Designing a nanobody against a RelE/StbE family toxin

How do you grip a surface where exposed strand backbone and hydrophobic side chains lie right beside charges of both signs? A binder has to cover the greasy part while giving any polar group it buries a partner. That is the problem posed by this site on a type II toxin-antitoxin mRNA interferase toxin (RelE/StbE family) from Verrucomicrobiota.

Target sequence: MSQATEIYSREFDSVFLKLPPRIRELVEAKIRDLGSHLADFPHRRLKGRSEYRLRAGDYRIIYEFDRARNILYLIAIGHRREVYR

Starting nanobody: EVQLQASGGGLVQAGGSLRLSCAASGRTSSIYAAAWFRQAPGKEREFVTAINWDNGITSYTDSVKGRFTISRDNAKNTVYLEMNSLKPEDTAVYYCATSGFWPGRGGTRDEFYDYWGQGTQVTVSS

Here is the predicted structure of the unmutated complex.
Amino acid sequence: MSQATEIYSREFDSVFLKLPPRIRELVEAKIRDLGSHLADFPHRRLKGRSEYRLRAGDYRIIYEFDRARNILYLIAIGHRREVYR
Amino acid sequence: EVQLQASGGGLVQAGGSLRLSCAASGRTSSIYAAAWFRQAPGKEREFVTAINWDNGITSYTDSVKGRFTISRDNAKNTVYLEMNSLKPEDTAVYYCATSGFWPGRGGTRDEFYDYWGQGTQVTVSS
Repeated sequence: MSQATEIYSREFDSVFLKLPPRIRELVEAKIRDLGSHLADFPHRRLKGRSEYRLRAGDYRIIYEFDRARNILYLIAIGHRREVYR
Repeated sequence: EVQLQASGGGLVQAGGSLRLSCAASGRTSSIYAAAWFRQAPGKEREFVTAINWDNGITSYTDSVKGRFTISRDNAKNTVYLEMNSLKPEDTAVYYCATSGFWPGRGGTRDEFYDYWGQGTQVTVSS
């Protein structure tokens, strides 16, 4: 199984690129793991939405994917406690 | 919908220079990435370079590093490719493309780009 190709939205990058280096490394590792078995990953869909979520420590990554083309769309990322402010 | 018009190609001797332009029109606010690809006769279309529309981060295929420079002009919605020290191996039709996503390390695949120009011919004579 080949590694999925990751593509990044403007919204995702606006947060991700400002994260501390160690947090960026954690997020990258989680995304890479997800992309290494995209078809078999236990995807968790957001309630009432088409997107999925992936947890990376205190952060939540919002994504979509195209299984047939092996593409992972990085839509947004945020600190999970800020989601409920 | 984004419309792209590439121009600036031509015939040049090895060692020469050319500057390509790609003008974008339509829904240009959706552009997050712009790229140049090229296709030589009998070969598959290949990635040359890309630029992030917002922060200007660039990437280049190894064979053009140090010789080609991608840039953009926000006021004109235009992306450029400055080609220096041209080699016969650079002969190809050059295409510009844009996307609403920044494709990171995977940006070398043409399927990640949503809109394409018609291309402009670059011919480098030995």

All structures and binding outcomes here are computational predictions, with nothing measured. Numbering runs sequentially along each chain, without any antibody scheme.

At the start, CDR3 lies along a target strand. Binder F101 packs against target I7, Y8, S9, Y73 and I75, binder W102 pairs backbones with target Y8, and binder F112 covers target T5, I7 and I71. From CDR1 and CDR2, Y32 hydrogen bonds to target D13 and D54 forms a salt bridge with target R10. Mutations below are always in the nanobody.

1. G107P: no predicted change in binding. Neither glycine nor proline makes steady contact with the target from this CDR3 position. Binder G104 gains a backbone hydrogen bond to target E6, without evident benefit. The starting design remains the running best.

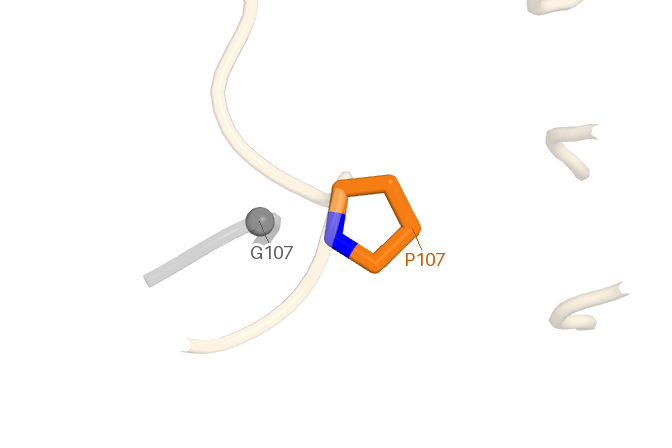
G107P, with no target residue near enough to draw; close-ups show the old side chain in gray, the new in orange and target residues in blue. These views use one predicted model apiece and draw its polar contacts as dashes; a bond that most other predictions lack is treated as absent in the text.

2. The R109T variant is expected to keep the affinity of the running best. The CDR3 arginine hydrogen bonds to target T5, while the shorter threonine has no lasting contact. That bond is apparently worth little, and the mutation is not kept.

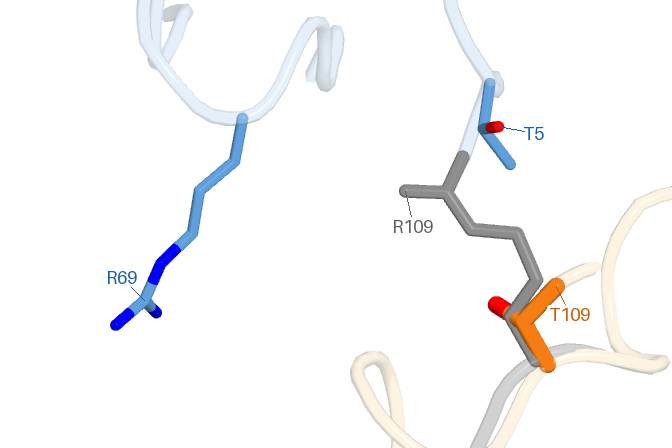
R109T beside target T5 and R69.

3. Against the running best, I31F+F112Y is predicted to make a poorer binder. I31 in CDR1 had a backbone hydrogen bond to target R10, and F112 covered target T5, I7 and I71. The variant cannot be placed reliably, so neither the bulkier ring at 31 nor the added hydroxyl at 112 can be singled out. Both are dropped.

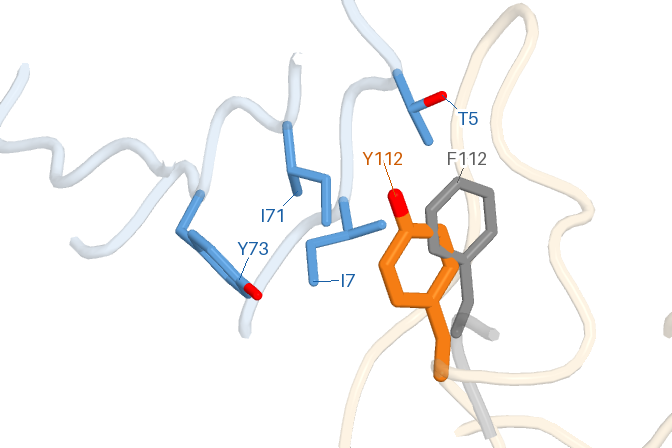
F112Y with target T5, I7, I71 and Y73.

4. The G104R variant is predicted to bind the target far better. Glycine only grazes target Y8, whereas arginine packs against it and forms a salt bridge with D13 on the neighboring helix. The likely advantage is that one long CDR3 side chain serves both the aromatic ring and the carboxylate. This becomes the running best.

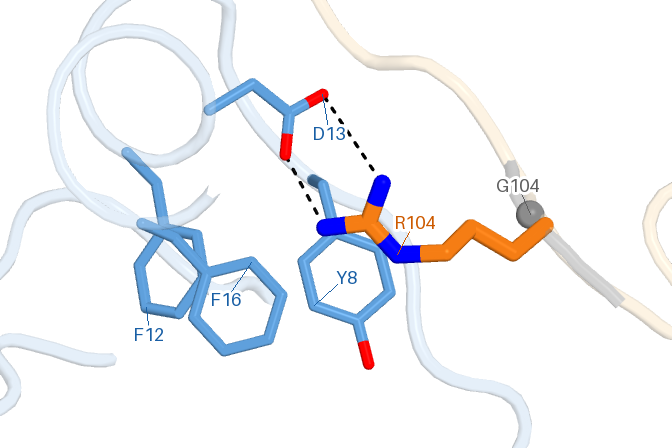
G104R with target Y8, F12, D13 and F16.

5. When F101L is introduced into the running best, modelled binding weakens. Leucine keeps the contacts with target I7, Y8, S9 and Y73 but loses I75, suggesting that the patch needs the reach of the ring. A new backbone hydrogen bond from binder R104 to target E6 does not compensate, and F101 stays.

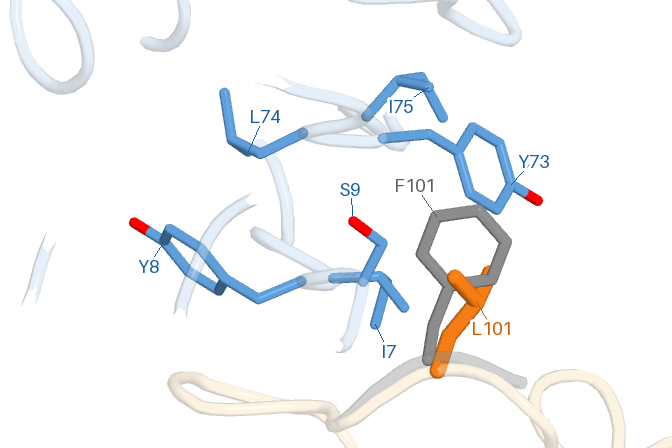
F101L with target I7, Y8, S9, Y73, L74 and I75.

6. The S30L+R105K variant roughly matches the running best in predicted binding. In CDR1, leucine loses serine's faint contact with target R10. In CDR3, lysine merely brushes target T5, giving up arginine's salt bridge with target E6 but also escaping the like charge of target R32. Those effects may cancel. Neither mutation is kept.

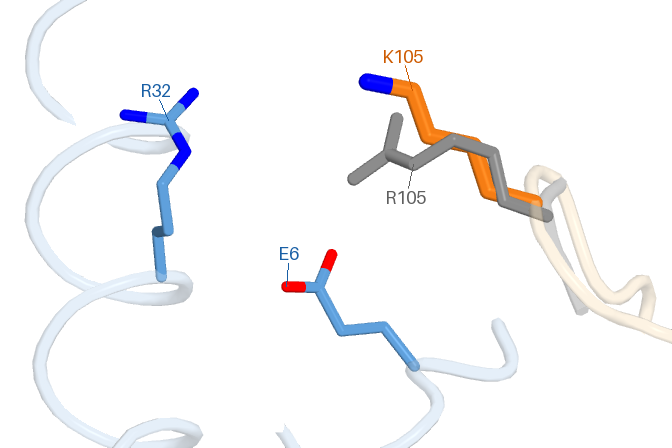
R105K with target E6 and R32.

7. E111D: a better binder, by prediction. The CDR3 glutamate only packs against target R69. Aspartate keeps that packing and adds a salt bridge and a backbone hydrogen bond to the same residue. Since the charge is unchanged, the shorter side chain presumably offers better geometry. E111D is carried forward.

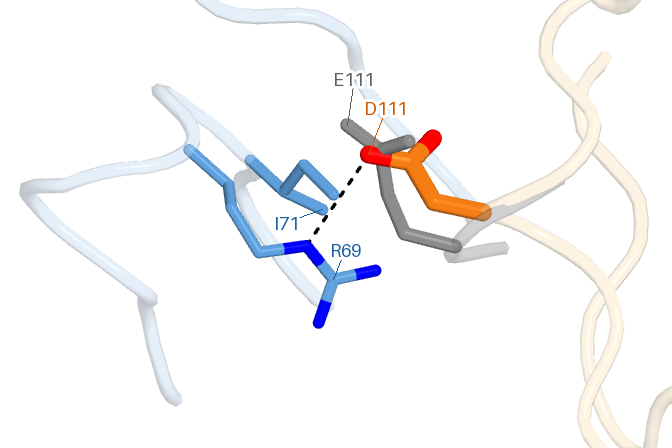
E111D with target R69 and I71.

8. The F112W variant is expected to gain affinity for the target. Phenylalanine packs on target T5, I7 and I71, yet tryptophan does so only on I7, and the salt bridge from binder D111 to target R69 disappears. However, binder R104 and R105 gain backbone hydrogen bonds to target E6, and binder R109 gains a hydrogen bond to T5. The larger ring may help by seating the loop better along the strand. It joins the running best.

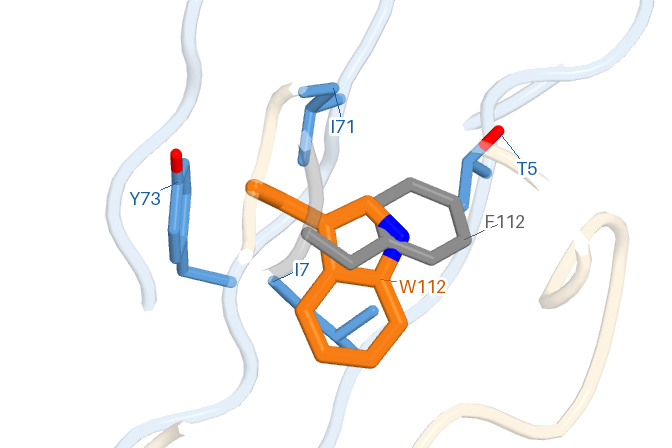
F112W with target T5, I7, I71 and Y73.

9. Against this newer running best, F101L is predicted to leave a far poorer binder. Leucine again misses target I75. Binder D111 regains its salt bridge and W112 picks up target T5, but binder R109 loses T5 and I71 and sits near the like charge of target R69. The smaller side chain seems to shift contacts across the loop, and it is dropped.

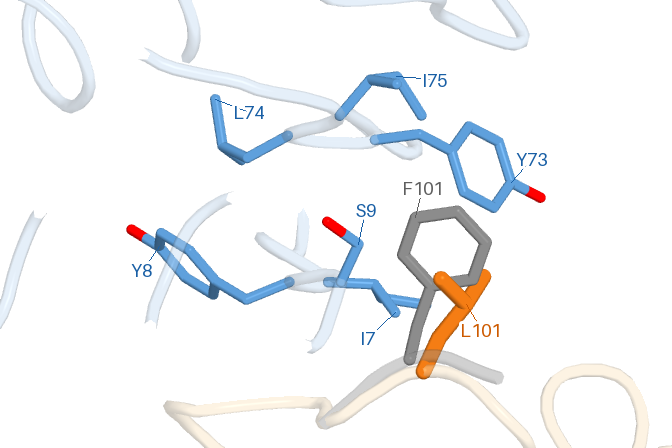
F101L with target I7, Y8, S9, Y73, L74 and I75.

10. The F101L+G107P variant probably binds far worse, according to the prediction. No dependable pose emerges, so there are no new contacts to compare with F101's broad packing. G107P was neutral earlier, while F101L alone is enough for a large drop, making leucine the likelier cause. Neither is kept.

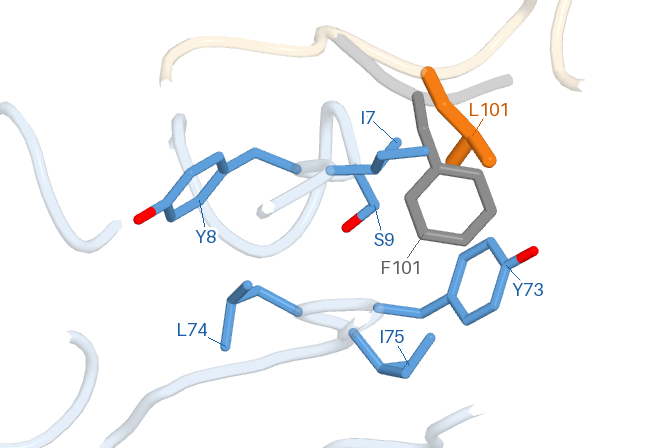
F101L with target I7, Y8, S9, Y73, L74 and I75.

11. When F101L+P103V is introduced, computed binding is greatly weakened. P103 in CDR3 only skims target E6 and I7, though its ring may help shape the loop. With the variant's placement uncertain and F101L already costly, valine's own effect is unknown. The running best stands.

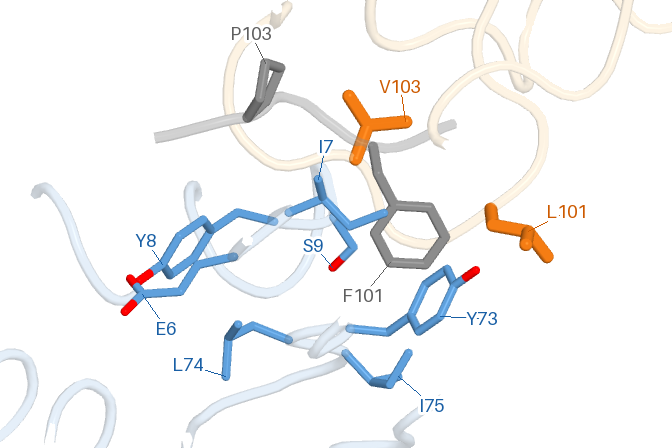
F101L+P103V laid onto the earlier design's pose, with target E6, I7, Y8, S9, Y73, L74 and I75.

12. The R109P variant falls far short of the running best in predicted binding. Arginine here hydrogen bonds to target T5 and the backbone of target R69, and packs on target I71. Proline holds none of these. Binder R104 gains packing on target F16, but D111 loses its backbone hydrogen bond to R69. Because threonine was tolerated in the starting design, proline's rigid backbone may matter more than the missing arginine. It is discarded.

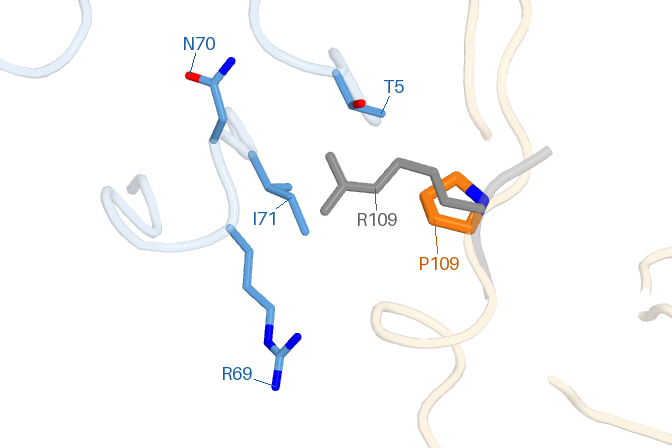
R109P with target T5, R69, N70 and I71.

13. T108H+R109K: a predicted improvement in binding. Neither threonine nor histidine at 108 holds on to the target, and lysine trades arginine's contacts with target T5, R69 and I71 for a light touch on T5. The contacts do not explain the gain, and neither mutation can take the credit alone. Both enter the running best.

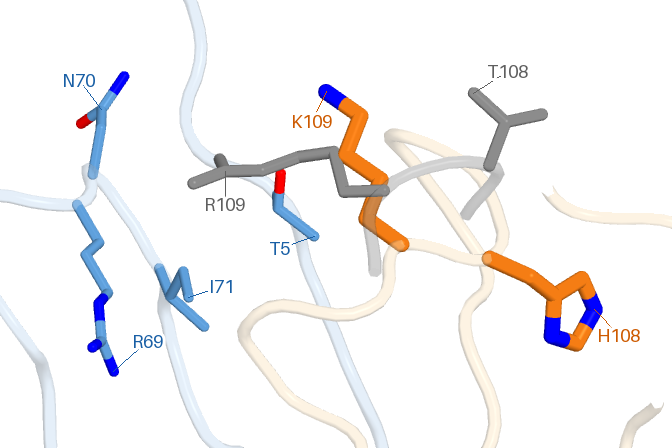
T108H+R109K with target T5, R69, N70 and I71.

14. The S29E+F101S variant is expected to lose much of the affinity. Glutamate preserves the CDR1 backbone hydrogen bond to target R10, but serine only grazes target I7 and Y8, abandoning the rest of F101's patch. Binder D111 swaps its backbone bond to target R69 for a salt bridge, and W112 adds target T5. Given the leucine results, losing the ring is the likely cause, though it is not isolated here. Both are dropped.

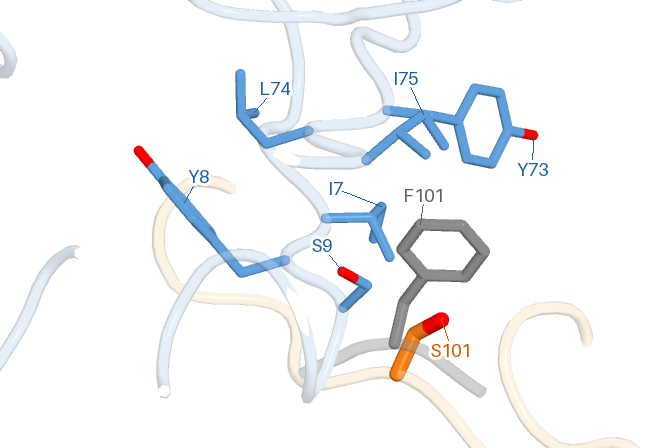
F101S with target I7, Y8, S9, Y73, L74 and I75.

15. Against the running best, R104E is predicted to give a much poorer binder. Arginine packs on target Y8 and F16, forms the salt bridge with D13 and pairs backbones with E6. The glutamate variant has no trustworthy pose, but placing a negative charge near D13 would plausibly turn attraction into repulsion. R104 stays.

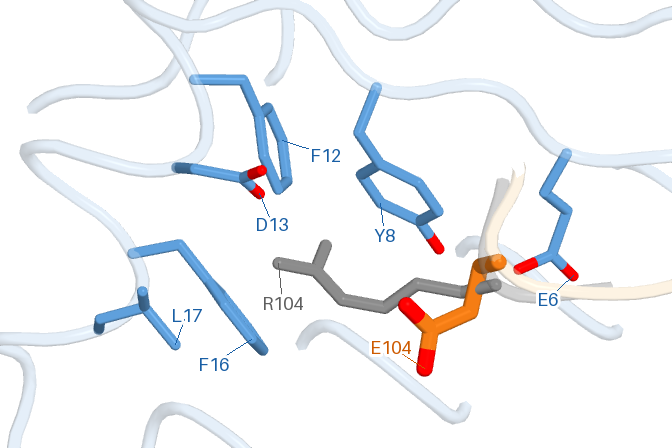
R104E with target E6, Y8, F12, D13, F16 and L17.

16. The S30E+Y32W variant is modelled to bind far worse. Position 30 still only brushes target R10. Tryptophan keeps tyrosine's packing on target S9, R10 and D13 and adds Y8, but loses the hydrogen bond to D13. Binder W112 picks up target T5, while D54 loses packing on R10, and R105 loses packing on target Q3 and its backbone bond to E6. The missing hydroxyl and extra bulk may be responsible, though S30E cannot be cleared. Neither is kept.

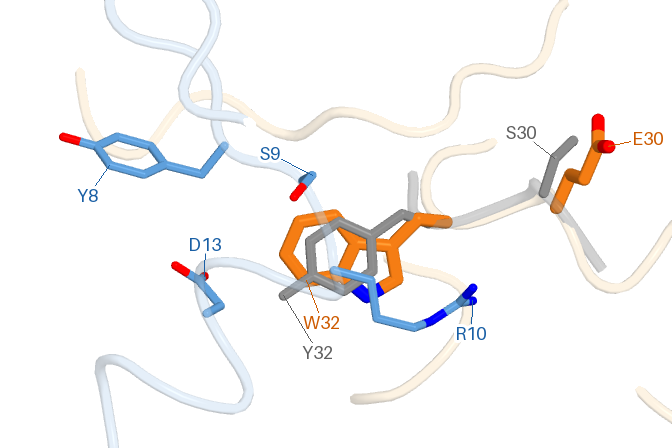
S30E+Y32W with target Y8, S9, R10 and D13.

The overall best is design 13, carrying G104R+T108H+R109K+E111D+F112W. It is predicted to bind far better than the start, with a confidently modelled interface.

Final sequence: EVQLQASGGGLVQAGGSLRLSCAASGRTSSIYAAAWFRQAPGKEREFVTAINWDNGITSYTDSVKGRFTISRDNAKNTVYLEMNSLKPEDTAVYYCATSGFWPRRGGHKDDWYDYWGQGTQVTVSS

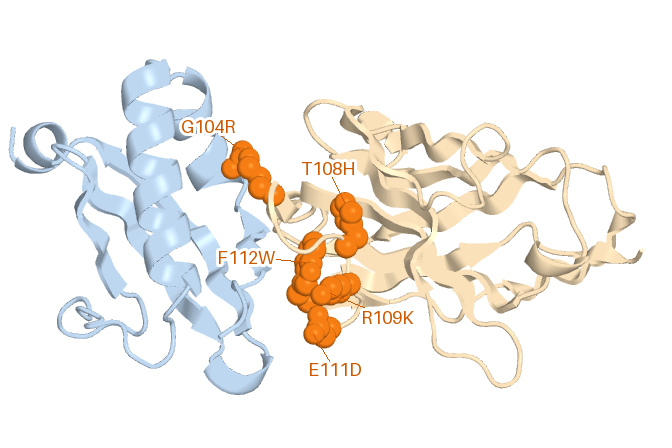
The final complex, with the target pale blue, the binder pale orange and side chains that differ from the start as orange spheres.

For this target, the predictions favor a CDR3 that pairs its backbone with target E6 and Y8 through binder positions 102, 104 and 105. The key side chains are phenylalanine at 101, spanning target I7 to I75, and arginine at 104, lying against target Y8 and F16 and meeting D13. They also favor the shorter acid at 111 beside target R69, and tryptophan at 112, which ends up on target I7 and I71. H108 and K109 are favored as a pair, for unclear reasons.

On the helix side, the best design retains Y32 bonded to target D13, with D54 and the backbone at 29 and 31 holding target R10. The predictions argue against a smaller side chain at 101, an acid at 104 and proline at 109, and, as pairs only, against I31F+F112Y and S30E+Y32W.